Scientist: What is the target, and where does the binder sit?

Colleague: It is a DinB-like domain-containing protein. The binder, a nanobody, is modelled against a helix and the loop leading into it. All structures and binding effects here are computed, not measured.

Scientist: The target sequence is: MLDIVNEIRKAFNGDAWHGNHVMQTLNNVQPENAFKHFSQNAHSIAEIALHLTSWTEEVSSRLSGNLAVEPEMGDWPAVSEKSPQAWEKIIFNFKIANEELIRLCENIKPNQWNDATKDERNDLGTGVTNAELLNGLIQHHAYHSGQIAILSKF

The starting nanobody, numbered sequentially and not by an antibody scheme, is: QWQLVESGGGLVQAGGSLRLSCTASGFTISSYDLGWYRQTAGNEREWVAWIGILGASIYADSVKGRFTISRDNAKNTVYLQMNSLKPEDTAVYYCAALRWNKDTGYVEDYWGQGTPVTVSS

Co-folded model of the target and the binder:
């Protein structure tokens, strides 16, 4: 059986089969480039990093048995402070959000991974399984890591 | 008026232990990430340890395995247990509480005044 907790660790800061893990990609970003908007339609790297943190925290909440809602930090948190110190704090927020998720996941019993999450936005009042939710976040990390890697080259 | 006040610093022999405390007043720590930083003369402040709202913690490589951060929201206090201290750990230690304000896009941060720690060989 796939060890899904180990898969989120790999996507976060381990050896991902598809290339760099998210932390490696973030650590390669120069702080002065983190806040640039390359085009009118593109998010900055900092906005993407906060978006990742926001959804990591919401996934943790849903895995804890809470109803699926919009993340408390919002889908795309605002970014006004653009200092190197702000970038460091964005990276730390992402690190701690993922460590909290992993700690939570390590306490989920094997038979609970197939349980449905709570989601009142459909007729059944149920969402995807806990395993499907975490797998979705793993894909989300990989997707945005690719975006960040491209943006960091401009 | 908000404050973060560190205590528990002092002089200790190498190999010894200290427990730093940092108590907040004027705000509650429950919705903030908390951290410890340290600074030696002539150098930039260095991150030491960080603890999230739900209790997960991360550490700088230089202290991993020797230092433990913990939080007690009921006492509005964060702790740093420092074991197996080395002369290189000599510094002024600062606590911090930080939160990203999603609406303004700025960091809300609070910093203590610092507590000196000296590790003698």

In the binder's CDR2, Ala56 rests against target Glu99 and Glu100. What does Ala56Tyr do?

Colleague: It is predicted to destabilize the complex greatly, leaving no reliable binding pose. A bulky ring probably cannot fit so close to the helix.

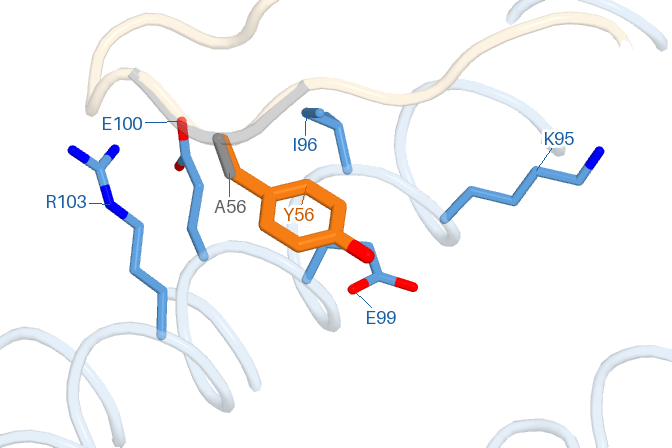
Ala56Tyr overlaid on the baseline pose near target Glu99 and Glu100, with the old side chain gray, the new orange and target residues blue. Each close-up shows one of several predicted models, with close polar atoms joined by dashes; only those that persist from model to model count as bonds in the text.

Scientist: Tyr106 in CDR3 lies against target Ser80 and Glu81. What about Tyr106Leu?

Colleague: Strong destabilization is predicted, and the nanobody cannot be placed with confidence. Leucine may be a poor substitute for a flat ring against this loop.

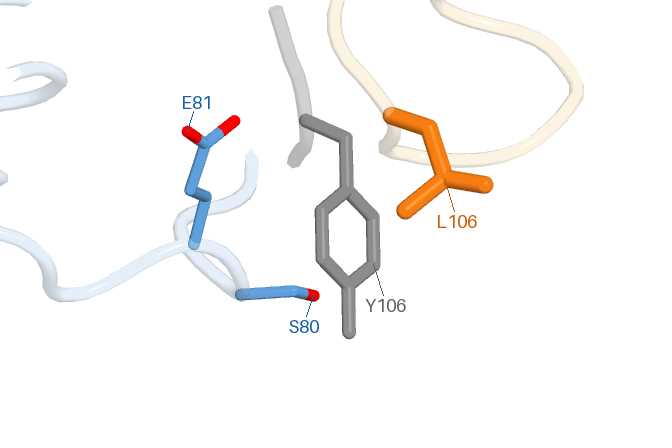
Tyr106Leu overlaid on the baseline pose beside target Ser80 and Glu81.

Scientist: And Ala56Ser with Tyr106Thr, at those same helix and loop contacts?

Colleague: Together they are predicted to destabilize the complex severely. No dependable pose emerges. Losing the ring may again matter, but the serine's effect cannot be separated.

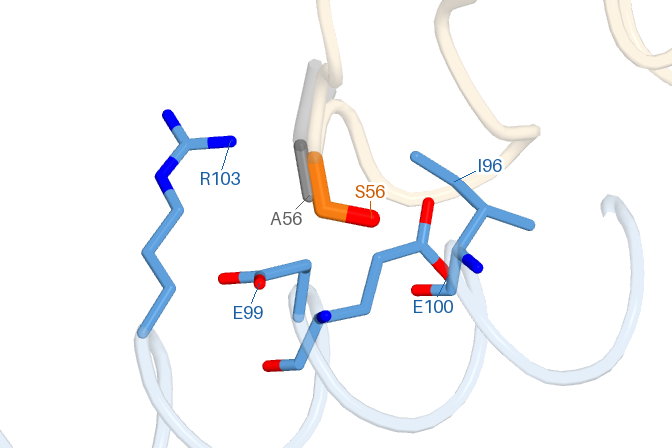
Ala56Ser overlaid on the baseline pose near target Glu99 and Glu100.

Scientist: CDR3's Lys102 touches target Glu72 and Met73 and pairs backbones with Ala78. How does Lys102Ala fare?

Colleague: The complex is predicted to be far less stable, its geometry uncertain. Alanine could still pair backbones, so the long side chain or its charge near target Glu72 probably matters.

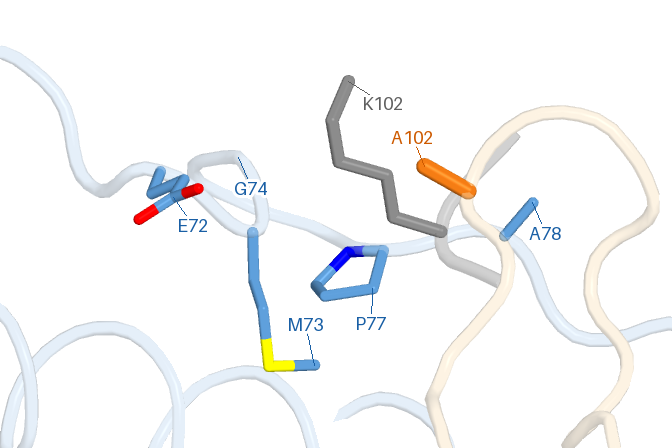
Lys102Ala overlaid on the baseline pose near target Glu72, Met73 and Ala78.

Scientist: Asp33 in CDR1 only grazes target Asn93 and Ile96. What happens with Asp33Asn?

Colleague: It is predicted to stabilize the complex, and becomes the baseline. Asn33 hydrogen-bonds to target Asn93. A neutral amide probably costs less to shield from water than a carboxylate.

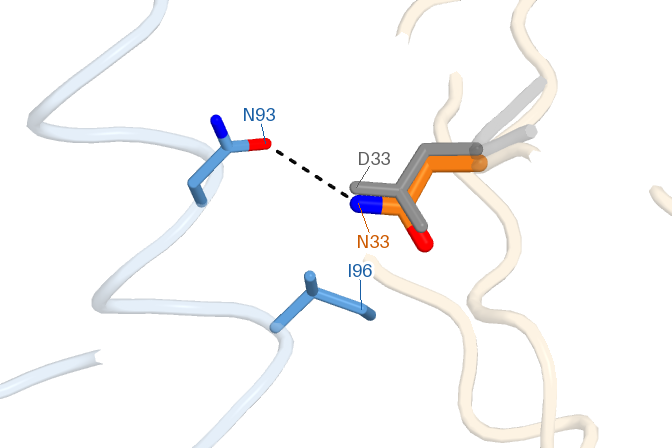
Asp33Asn beside target Asn93 and Ile96.

Scientist: What of Ala56Arg, by target Glu99 and Glu100, with Gly105Arg in CDR3, where glycine pairs backbones with target Ser80 and Glu81?

Colleague: The prediction is a large destabilization, with no trustworthy pose. Despite the nearby acids, either arginine may simply lack room.

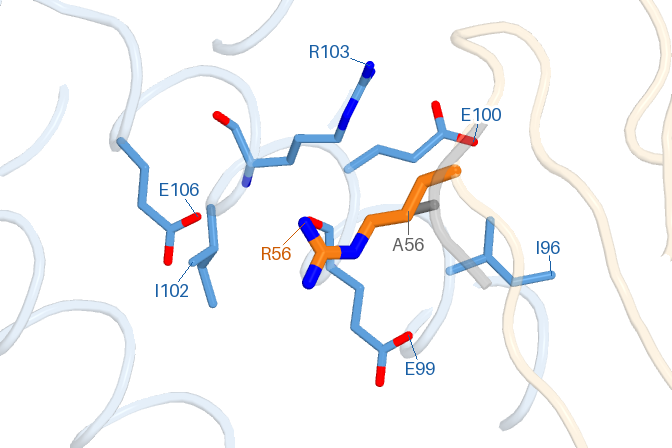
Ala56Arg near target Glu99, Glu100 and Arg103.

Scientist: Binder Asn33 bonds to target Asn93, while CDR2's Gly52 skims target Ile96 and Glu100. What about Asn33Thr with Gly52Lys?

Colleague: This pair is predicted to destabilize the complex sharply, leaving the placement unresolved. Threonine might lose the hydrogen bond, or lysine might crowd the helix.

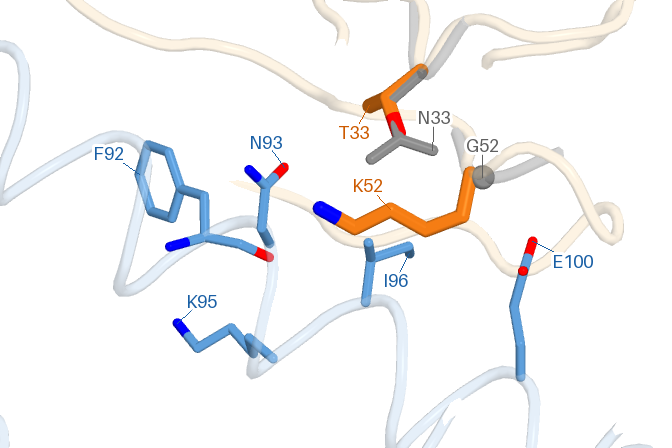
Gly52Lys and Asn33Thr overlaid on the baseline pose near target Asn93, Ile96 and Glu100.

Scientist: Asp109 in CDR3 forms a salt bridge with target Lys89. And Asp109Ile?

Colleague: A major loss of stability is predicted, without a convincing pose. Isoleucine cannot balance the lysine's charge, which is the likely cost.

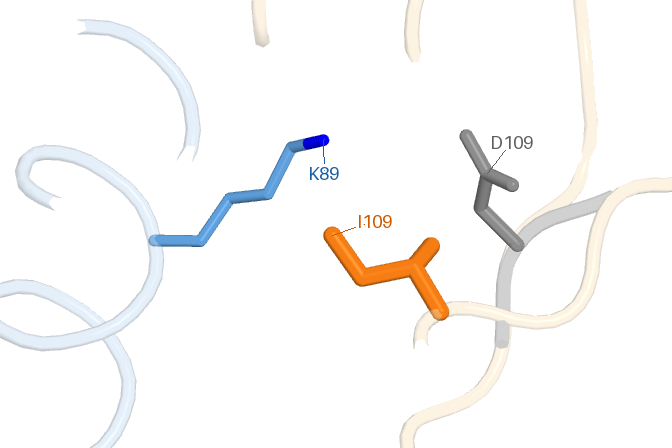
Asp109Ile beside target Lys89.

Scientist: CDR2's Leu54 leans on target Glu100, and its backbone hydrogen-bonds to Glu100 and Arg103. What does Leu54Gly do?

Colleague: It is predicted to destabilize this complex greatly, and the pose becomes unreliable. In this baseline, with binder Gly55 next door, another glycine may leave the turn too flexible.

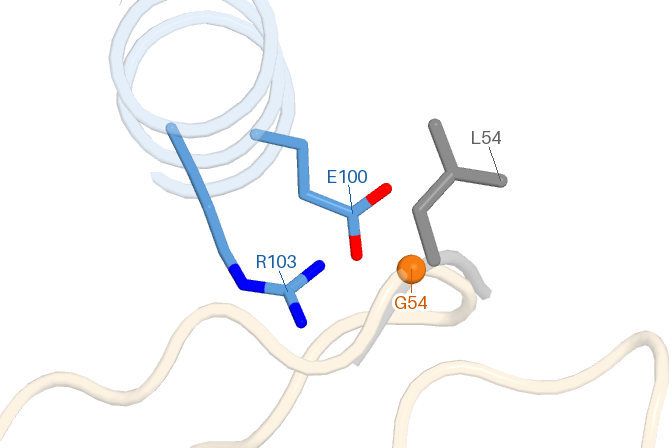
Leu54Gly near target Glu100 and Arg103.

Scientist: Trp100 in CDR3 nestles among target Leu50, Val79, Ala86 and Ile90, hydrogen-bonding to Ala78's backbone. What about Trp100Ile?

Colleague: Heavy destabilization is predicted. Isoleucine touches target Leu50, Met73 and Asn93 but cannot donate that hydrogen bond. Despite some new contacts elsewhere, binder Lys102 and Gly105 lose their backbone bonds to target Ala78 and Ser80, respectively. The indole seems to anchor the surrounding loop.

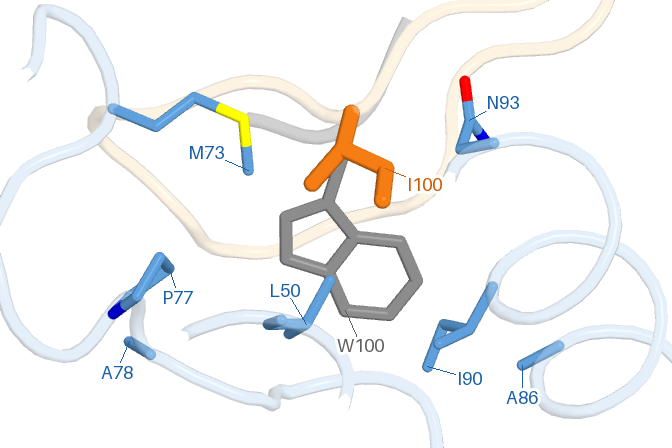
Trp100Ile among target Leu50, Met73, Ala78, Ile90 and Asn93.

Scientist: How does Tyr106Gln compare, where the ring covers target Ser80 and Glu81?

Colleague: It is predicted to leave the complex much less stable. Glutamine hardly reaches either residue, and binder Trp100 loses its hold on target Ala78 and Ile90. Taken with the leucine and threonine variants, this suggests the ring helps position CDR3.

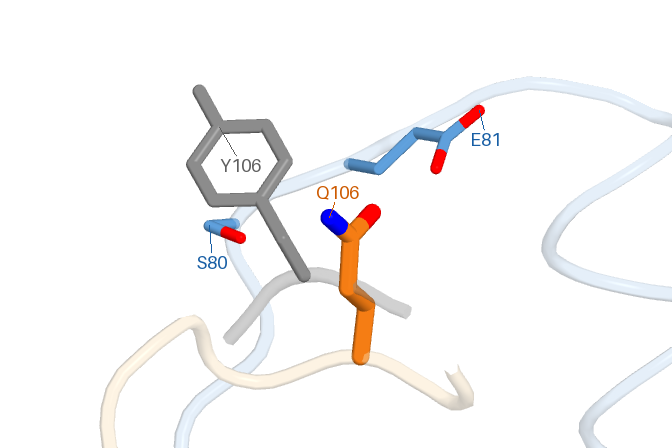
Tyr106Gln beside target Ser80 and Glu81.

Scientist: Binder Lys102 here contacts target Glu72, Met73, Pro77 and Ala78, and binder Thr104's backbone bonds to target Ser80. What of Lys102Asp with Thr104Leu?

Colleague: They are predicted to destabilize the complex severely, with no credible pose. Aspartate may repel target Glu72, though the leucine could also contribute.

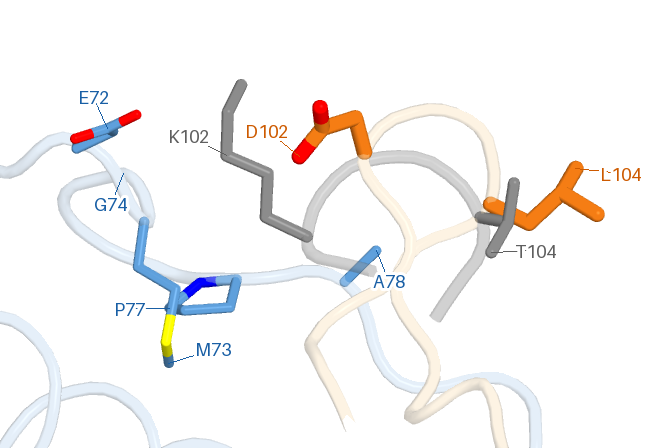
Lys102Asp and Thr104Leu overlaid on the baseline pose near target Glu72, Met73 and Pro77.

Scientist: In CDR2, Gly55's backbone bonds to target Glu100 and Arg103. In CDR3, Val107 touches target Glu81 and Lys89, with a backbone bond to Glu81. What about Gly55Leu with Val107Ala?

Colleague: The pair is predicted to stabilize the complex, and both join Asn33 in the baseline. Leu55 keeps the bond to target Glu100, but it and Leu54 lose theirs to target Arg103. Ala107 keeps its backbone bond and the target Lys89 contact. These contacts do not explain the gain, and neither substitution can take sole credit.

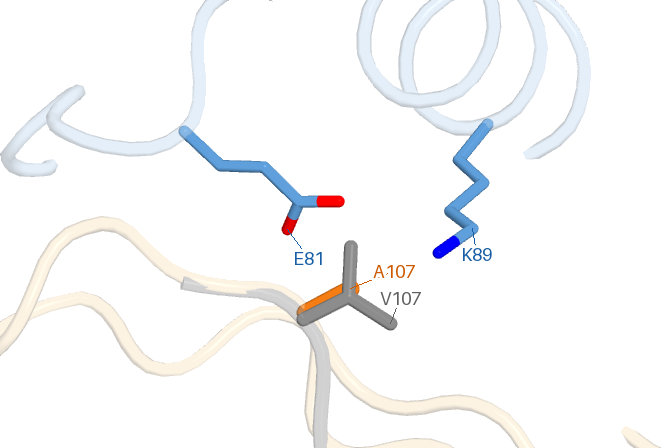
Val107Ala near target Glu81 and Lys89.

Scientist: CDR3's Leu98 meets target Lys89, and Lys102 still lines the target loop. What happens with Leu98Gln and Lys102Trp?

Colleague: Destabilization is predicted, though not a drastic one. Gln98 only brushes target Lys89 and Asn93. Trp102 touches target Leu50, Met73 and Pro77 and keeps the Ala78 pairing, but loses Glu72. Either the lost leucine packing or the lost charge could be responsible.

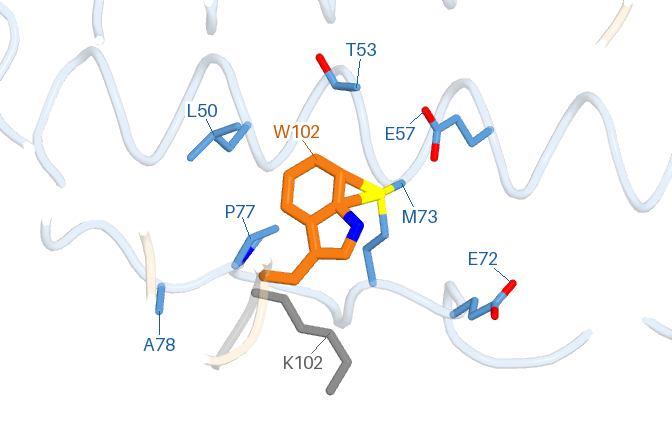
Lys102Trp near target Leu50, Glu72, Met73 and Pro77.

Scientist: Binder Ala107 touches target Lys89 and bonds through its backbone to Glu81. And Ala107Trp?

Colleague: This is predicted to stabilize the complex and is carried into the baseline. Trp107 keeps that bond, spreads across target Glu81, Ala86, Lys89, Ile90 and Asn93, and hydrogen-bonds to Ala86's backbone. Binder Trp50 and Ile58 gain helix contacts, while Leu98 loses its packing. The indole probably fills space that valine and alanine leave open.

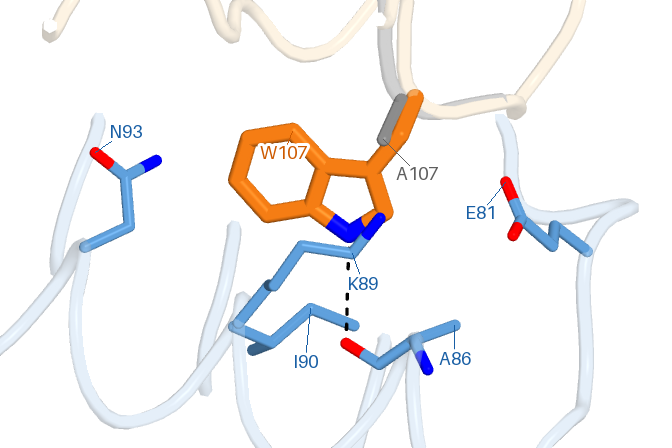
Ala107Trp among target Glu81, Ala86, Lys89, Ile90 and Asn93.

Scientist: Binder Leu98 now scarcely reaches target Lys89. What does Leu98Trp do?

Colleague: It is predicted to destabilize the complex greatly. Trp98 hydrogen-bonds to target Asn93, but binder Trp50 loses contact with target Lys89 and Asn93. Another large ring probably crowds its neighbors.

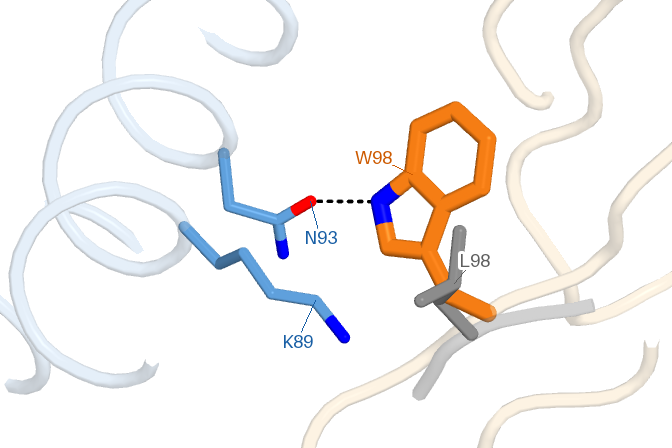
Leu98Trp near target Lys89 and Asn93.

Scientist: What about Leu54Gly on this baseline, where the leucine touches target Glu100 and bonds to it through its backbone?

Colleague: Predicted stability is essentially unchanged, so the baseline stays. Glycine keeps the bond and loses the packing. The contrast with its earlier result shows that context matters: perhaps binder Leu55 steadies the turn, or Trp107 compensates.

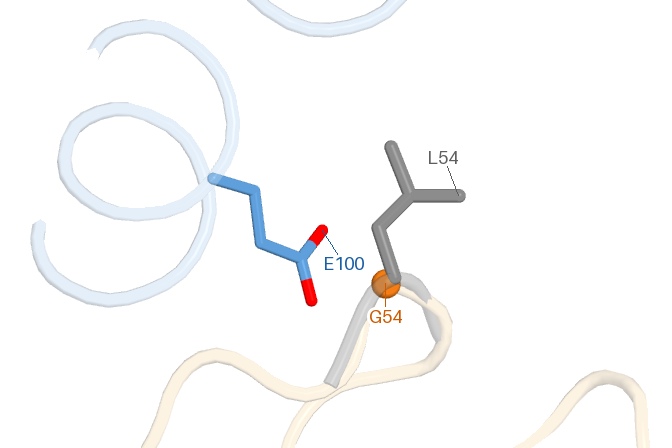
Leu54Gly beside target Glu100.

Scientist: Ile53 in CDR2 also bonds to target Glu100 through its backbone. And Ile53Ser?

Colleague: It is predicted to be about neutral, and is not carried forward. Serine preserves the bond, so the side chain probably matters little here.

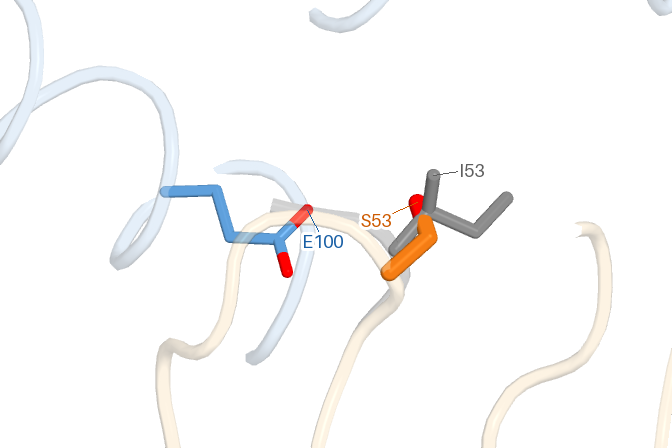
Ile53Ser beside target Glu100.

Scientist: Which variant ranks best overall?

Colleague: The one carrying Asp33Asn, Gly55Leu and Val107Trp, predicted to form a far more stable complex than the start, with a confidently modelled interface: QWQLVESGGGLVQAGGSLRLSCTASGFTISSYNLGWYRQTAGNEREWVAWIGILLASIYADSVKGRFTISRDNAKNTVYLQMNSLKPEDTAVYYCAALRWNKDTGYWEDYWGQGTPVTVSS

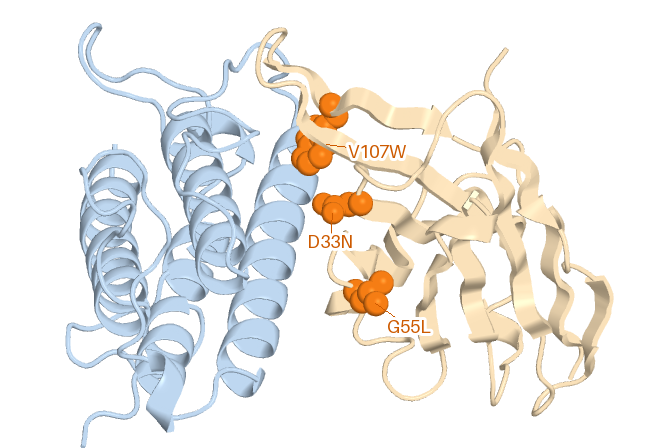
The whole final complex, with the target pale blue, the binder pale orange and side chains that differ from the start as orange spheres.

Scientist: So what does this target want from a binder?

Colleague: The predictions favor an aromatic CDR3, with Trp100 and Trp107 spanning the target's loop and helix, and Tyr106 against the loop. They favor backbone pairing through binder Lys102 and Gly105, a positive Lys102 near target Glu72, and an acidic Asp109 opposite target Lys89.

Along the helix, they favor a neutral amide at binder position 33 facing target Asn93. Binder Trp47, Trp50 and Ile58 cover the patch around target Phe92, while the CDR2 backbone holds target Glu100, with some side-chain freedom at 53 and 54 in the best variant.

They disfavor bulk at binder positions 56 and 98, losing the rings at 100 and 106, and removing the charges at 102 and 109. Long side chains at 52 and 105 also look risky, although that evidence comes only from paired substitutions.